# Fitting a helical minibinder to a CENP-V/GFA domain

How does a small helical protein cover a patch of aromatic rings and methionines while also accommodating the charged residues beside it? That was the problem posed by this site on a CENP-V/GFA domain-containing protein from Venturiales. All structures and binding effects described here were predicted by computer, and none was measured in a laboratory.

Target sequence, possibly a single domain of the protein: MPESKTYTGGCHCGANKFSIPISPPLDSPEQNLMNCNCSICARNGYIFIFTSEDAFDWKSGGFSSMTEYKFKTGKFKHYFCPTCGTSVCVNAEGMGVGLNVRTIDDIDVGSLKITKTYDGKSI

Starting binder, 72 residues: HAESESDAYAVMFFLAMQLMEILEDGDPDREELRRLLESAEEYAEEFERQGLEEIAEMLREMIAEIEEALRQ

Predicted complex (target, then binder):
């Protein structure tokens, strides 16, 4: 049974805070972190871990409290905090959520291993 | 051999992105749609074998969307 670790995170100002279980843990050698070179992901510095909408345990705010920017025919929604501007996640409505690991508390993002880059420029 | 739920969601996320790219082209390339359908079907079967039933069901909904696009 793969180990799971629960993380907290959210936007800088705290209006949108969550708790989320991630398996395997973010620093596990089996974990696959991904970035994307498409325009919106590059501008926002997204490093993704993928999950479901239901995995989020929102302690404050949530999807309804963040600003939604639709792209890719409206199927993909970039969520950011309207107060502090933190880019939190991309929701592919019904097809998964890419959480920005930069929003997770108490981790050293620079020590995490990005195992894959999605090439959004050539699509 | 089991894959993480995160990996399965990543597959679904990027298959959806590929589909939206094909459909945005105004005159979608039918061969690209067929290749995407084949890939999606292979992943759905794999997720079912792994017991990832909810994720596989979501992918089956995308498969239906691709099949409808091919009928247009």

The binder initially laid its first helix across the target's F50, F76 and Y118, with its third helix reaching the target's loop residue M95. A script chose the mutations, always on the binder, and each candidate was built from and compared with the current lead.

## 1. A10->L + F13->M + M17->T + M58->Y

This candidate was predicted to bind far worse and could not be placed reliably on the target. The binder's F13 had nestled among the target's F50, F76, V90 and A92, with A10 and M17 making hydrophobic contacts on either side. Disturbing that row probably hurt, though no single mutation could be blamed.

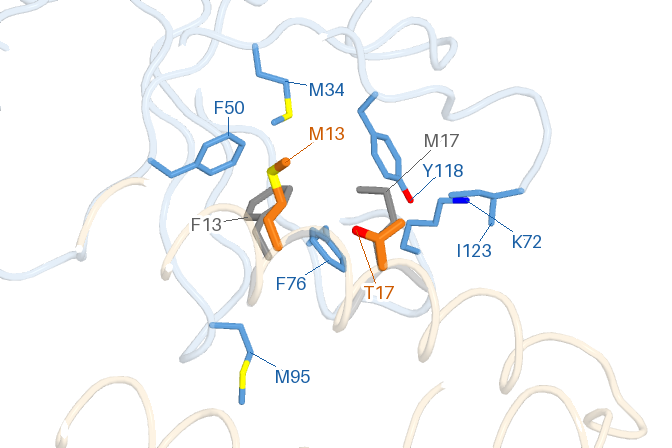
F13->M and M17->T overlaid on the earlier pose near target F50, F76 and Y118, with old side chains gray, new ones orange and target residues blue. The close-ups each come from a single predicted structure, whose polar contacts are dashed; the text goes by what most predictions agree on, which may be fewer bonds.

## 2. Y9->F + F14->D + A16->M + E65->L

Together, these mutations were predicted to be neutral, so the lead stayed. The binder shifted: F9 lost the target's S52 and G96, and D14 lost its M34 and F50. Meanwhile, M16 spread onto the target's F50 and A92, and L65 reached its K75 and M95. Gains may have offset losses.

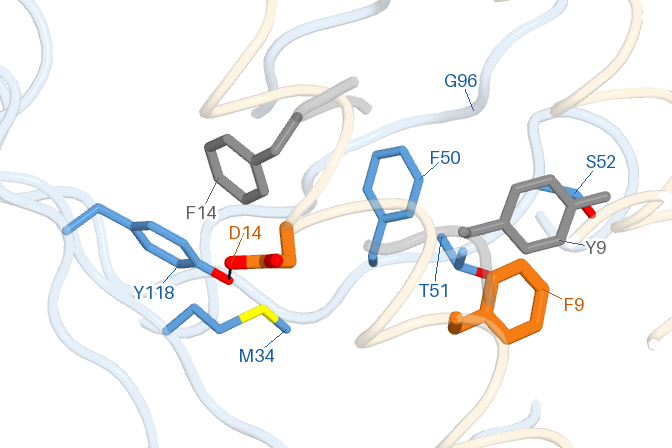
Y9->F and F14->D beside target M34, F50, T51 and Y118.

## 3. L59->I

Computed binding went down, and the binder's position became uncertain. L59, in the third helix, had no consistent target contact, so the contacts offered no explanation. Isoleucine branches nearer the backbone and may have disturbed the binder's own packing.

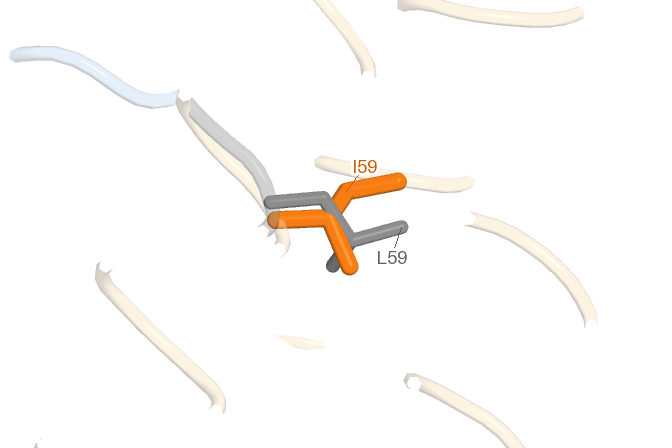
L59->I overlaid on the earlier pose, with no target residue close enough to draw.

## 4. A10->Q

This mutation was predicted to be deleterious, leaving no dependable binding arrangement. Alanine's methyl group had rested against the target's F50. A longer, polar side chain plausibly fitted poorly where the helix passed close to that ring.

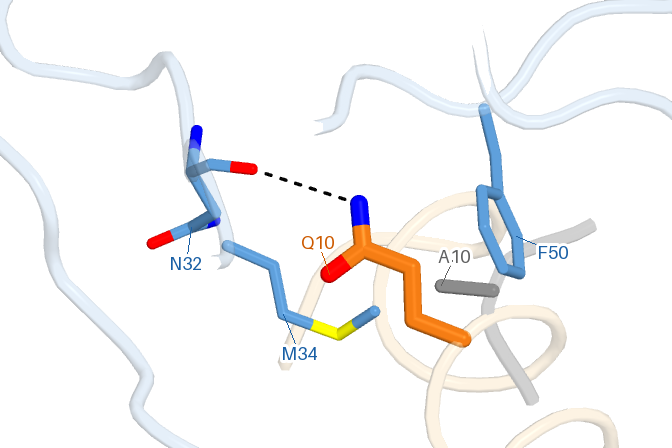
A10->Q near target N32, M34 and F50.

## 5. A10->L + E24->K

Computed binding fell sharply, again without a trustworthy pose. Leucine added bulk opposite the target's F50, while lysine reversed a charge beside the target's T73 and near its K72. Crowding, repulsion or both could have been responsible.

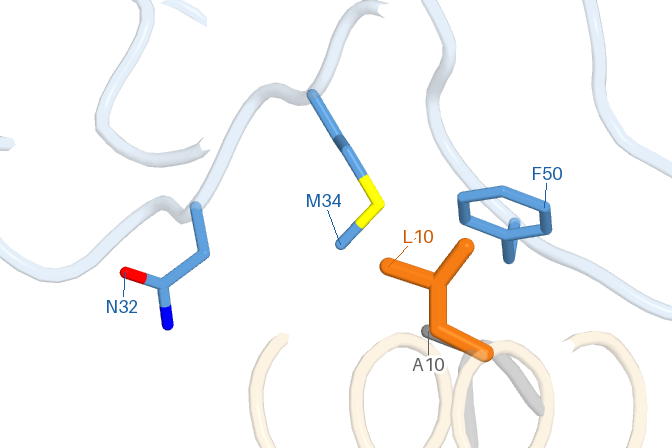
A10->L overlaid on the earlier pose near target N32, M34 and F50.

## 6. M20->D

The candidate was predicted to bind worse, and its docking was uncertain. M20 had lain against the target's K75 and F76. In this lead, a short, charged side chain may have been a poor substitute for that nonpolar contact.

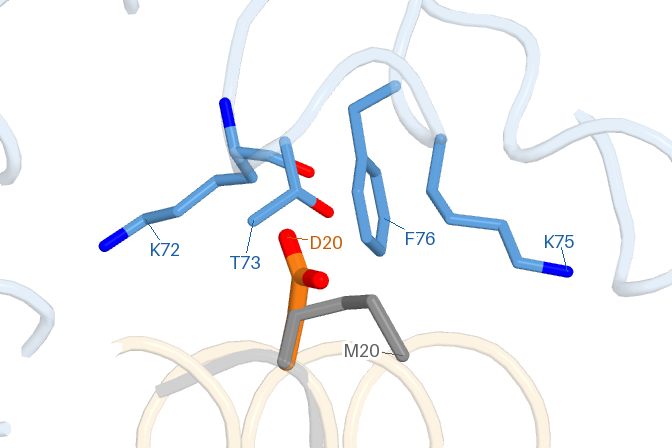
M20->D overlaid on the earlier pose near target K72, T73, K75 and F76.

## 7. S6->Q + M62->F

This pair was predicted to be beneficial and became the current lead. Q6 gave up serine's hydrogen bond to the backbone of the target's F50 and only grazed the surface. F62 kept methionine's contact with the target's M95 and added its K75. A ring lying along a lysine's hydrocarbon stem is favorable chemistry, but neither mutation was tested alone.

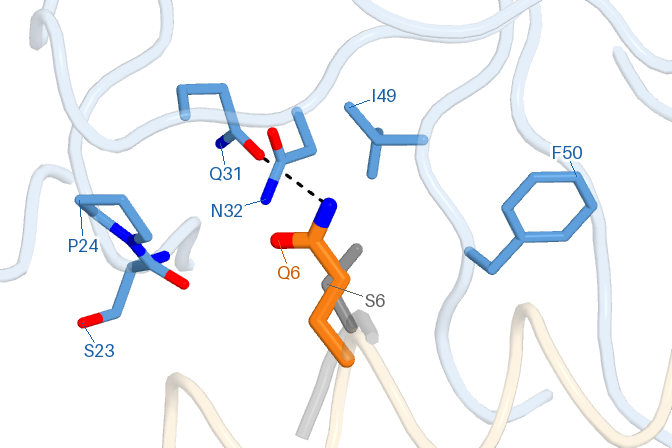
S6->Q near target S23, Q31 and F50.

## 8. F14->E + E21->A

Computed binding was essentially unchanged, and the lead was kept. E14 still touched the target's Y118 and formed a salt bridge with its K116, while A21 gave up the bridge to its K72. One ion pair may simply have compensated for the other.

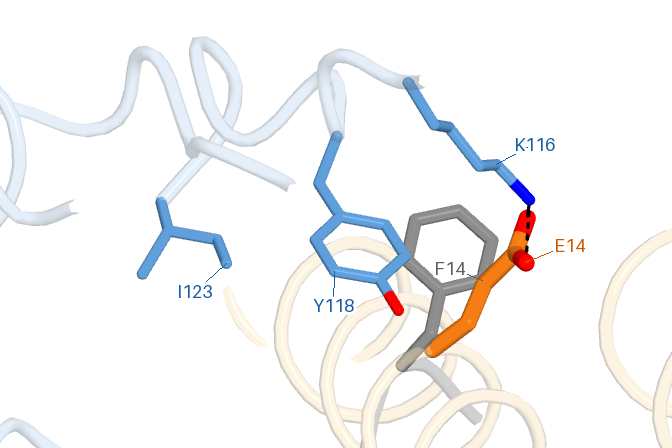
F14->E beside target K116, Y118 and I123.

## 9. Y9->A + F13->Y + Q18->K + E24->K

The predicted effect was strongly deleterious, with no credible docking. Alanine removed the ring that covered the target's F50, T51, S52 and G96, and tyrosine added a hydroxyl in F13's largely nonpolar pocket. K24 also replaced the acid that had paired with the target's K72. Any of these could have mattered.

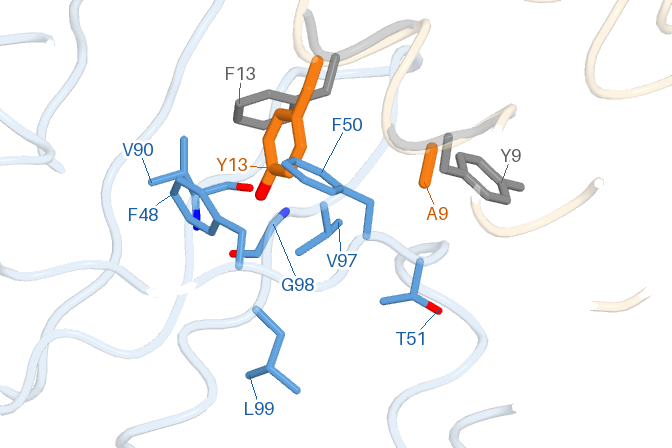
F13->Y and Y9->A overlaid on the earlier pose near target F50, T51 and V90.

## 10. M58->Q

Computed binding went up, making this the current lead. M58 had leaned on the target's G94, whereas glutamine just brushed G94 and M95. The contacts did not explain the gain, although a neutral polar group may suit this edge of the interface.

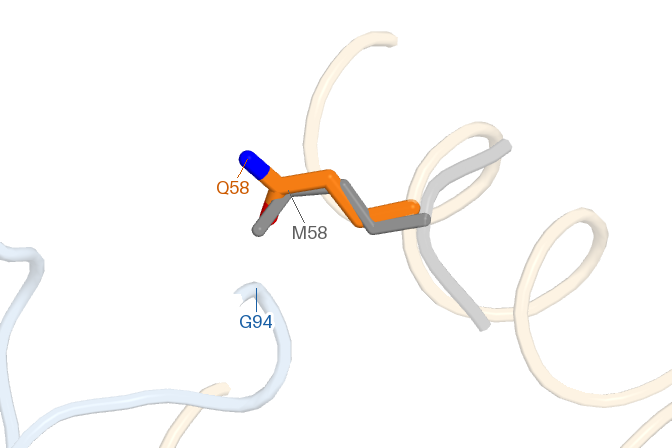
M58->Q beside target G94.

## 11. A10->L + M12->L + F13->L + E24->L

This candidate was predicted to bind much worse, and no reliable complex emerged. The leucines replaced the small residue facing the target's F50, a methionine against its M95, the central aromatic ring and the acid paired with its K72. Hydrophobicity evidently could not substitute for some of those shapes or charges.

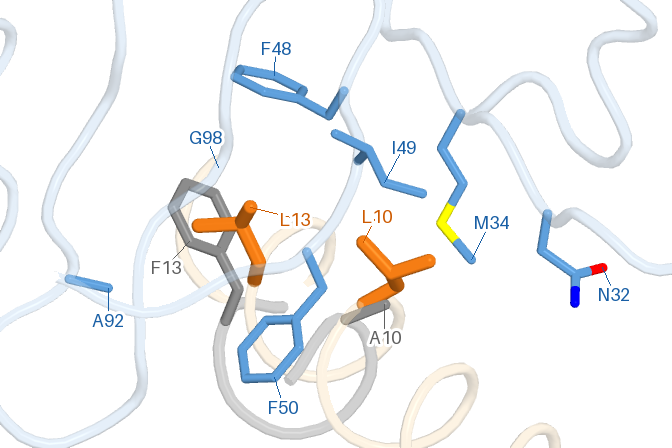
F13->L and A10->L near target M34, F50 and A92.

## 12. E21->H + E54->R + I55->T + I63->V

These mutations were predicted to be beneficial, and all were carried into the current lead. H21 traded a salt bridge with the target's K72 for hydrogen bonds to K72 and the backbone of I123, against which it also rested. The binder's R54 formed a new salt bridge with the target's D54, and its L59 came into contact with the target's M95. T55 and V63 made no lasting target contacts. The new polar pairings were plausible contributors, but their shares were unknown.

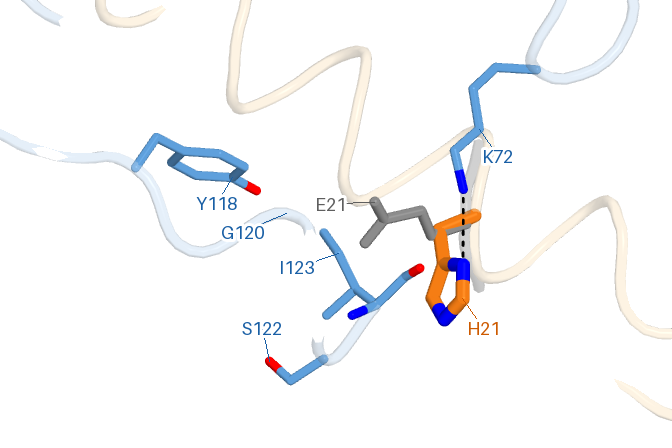
E21->H near target K72, S122 and I123.

## 13. M20->D

On this lead, the mutation was predicted to be neutral and was not kept. D20 lost the target's K75 but touched its F76 and hydrogen-bonded to its T73, while the binder's H21 lost its hydrogen bond to the target's K72. The contrast with candidate 6 suggested that the cost of aspartate depended on the surrounding design.

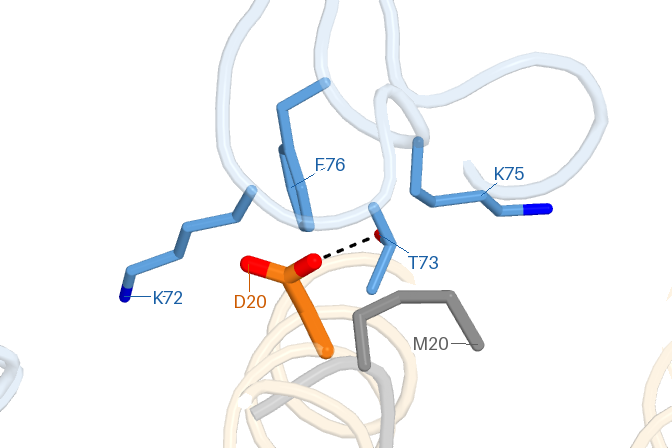
M20->D beside target K72, T73, K75 and F76.

## 14. A10->E + F14->M + R54->E + Q58->R

Computed binding went down. The binder's E54 now faced the target's D54, turning attraction into likely repulsion. E10 found a salt bridge with the target's K116, so a longer residue could be accommodated there, at least in this combination. M14 preserved phenylalanine's partners, and R58 remained peripheral.

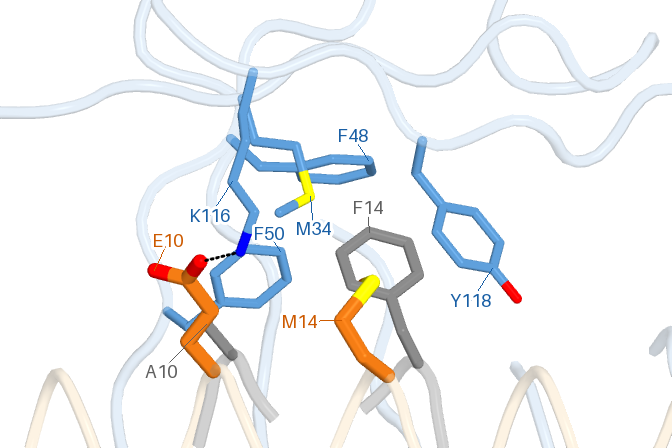
F14->M and A10->E near target M34, F50, K116 and Y118.

## 15. Q58->R

Alone, this mutation was predicted to be deleterious, so it may have contributed to the previous decline. Like glutamine, arginine only skimmed the target's G94 and M95, but the neighboring L59 lost contact with M95. The longer, charged side chain may have unsettled the third helix.

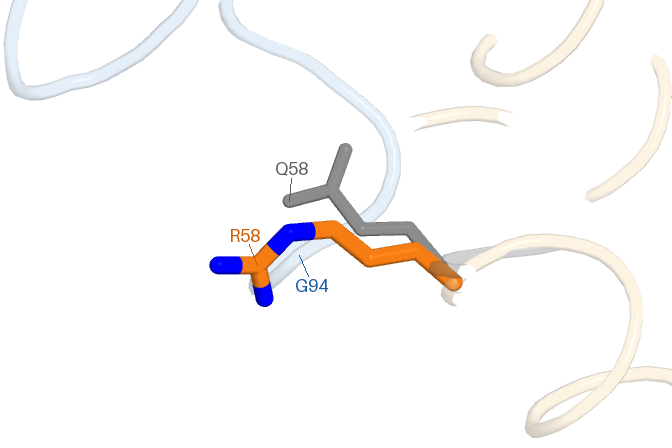
Q58->R beside target G94.

## 16. D7->I + F13->W + F14->L + E65->R

The candidate was predicted to bind far worse. W13 kept phenylalanine's side-chain partners and reached the target's G96, V97 and G98, but its backbone hydrogen bond to M95 disappeared. L14 lost the target's F50, and the binder's A16, M17 and M20 also shed contacts, while I7 and R65 made no stable ones. The larger ring may have displaced the helix.

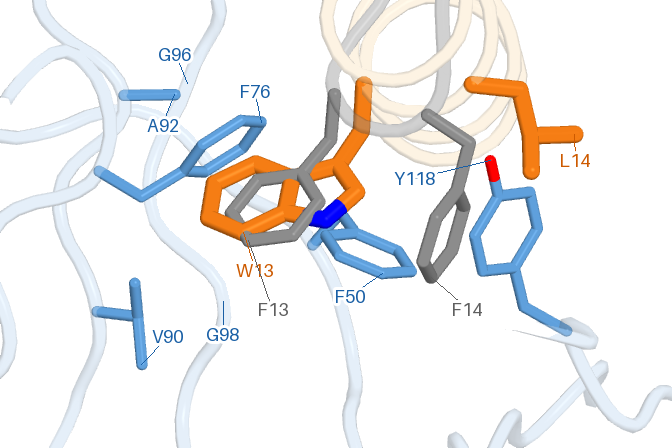
F13->W and F14->L near target F50, F76, V90 and Y118.

## 17. A16->V + F62->L

Computed binding dropped steeply, and the pose could not be trusted. A16 had sat against the target's F76 and M95, and F62 against its K75 and M95. Branched valine may have fitted badly where flexible methionine was once accommodated, or the lost ring may have mattered more.

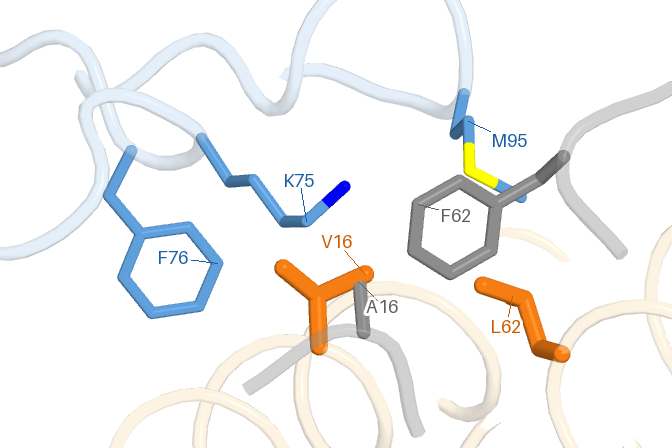
A16->V and F62->L near target K75, F76 and M95.

## What this target wants

Candidate 12 was the overall best, predicted to bind far better than the start and with a confidently modelled interface. It carried S6->Q + E21->H + E54->R + I55->T + M58->Q + M62->F + I63->V.

Final sequence: HAESEQDAYAVMFFLAMQLMHILEDGDPDREELRRLLESAEEYAEEFERQGLERTAEQLREFVAEIEEALRQ

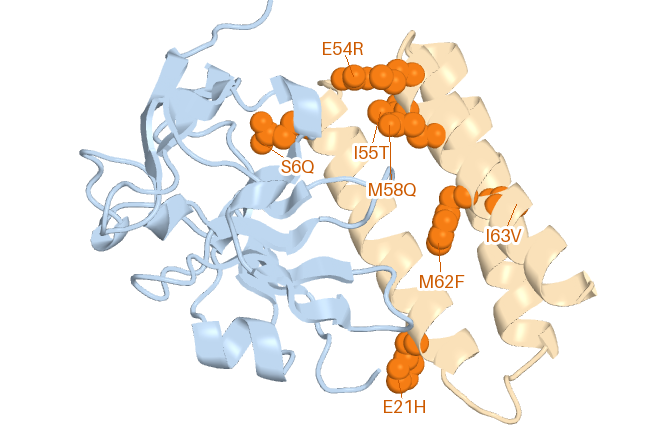
The final complex, with the target pale blue, the binder pale orange and side chains that differ from the start as orange spheres.

The predictions favored a first helix with aromatic Y9 and F13 around the target's F50, and a small A10 between them. Every candidate that replaced F13 or A10 was predicted to bind worse, though only A10 was changed alone. The binder's M12, A16, L59 and F62 supplied nonpolar cover for the target's M95, with M17 against its F76. Binder positions 14 and 20 tolerated acids in some settings.

At the rim, the favored design used complementary polar groups: H21 and acidic E24 toward the target's K72, R54 toward its D54, and a neutral Q58 near its G94. The predictions argued against glutamine at binder position 10, isoleucine at 59 and arginine at 58. More tentatively, since these came in combinations, they discouraged leucine at 10, resizing the ring at 13, and placing like charges opposite the target's K72 or D54.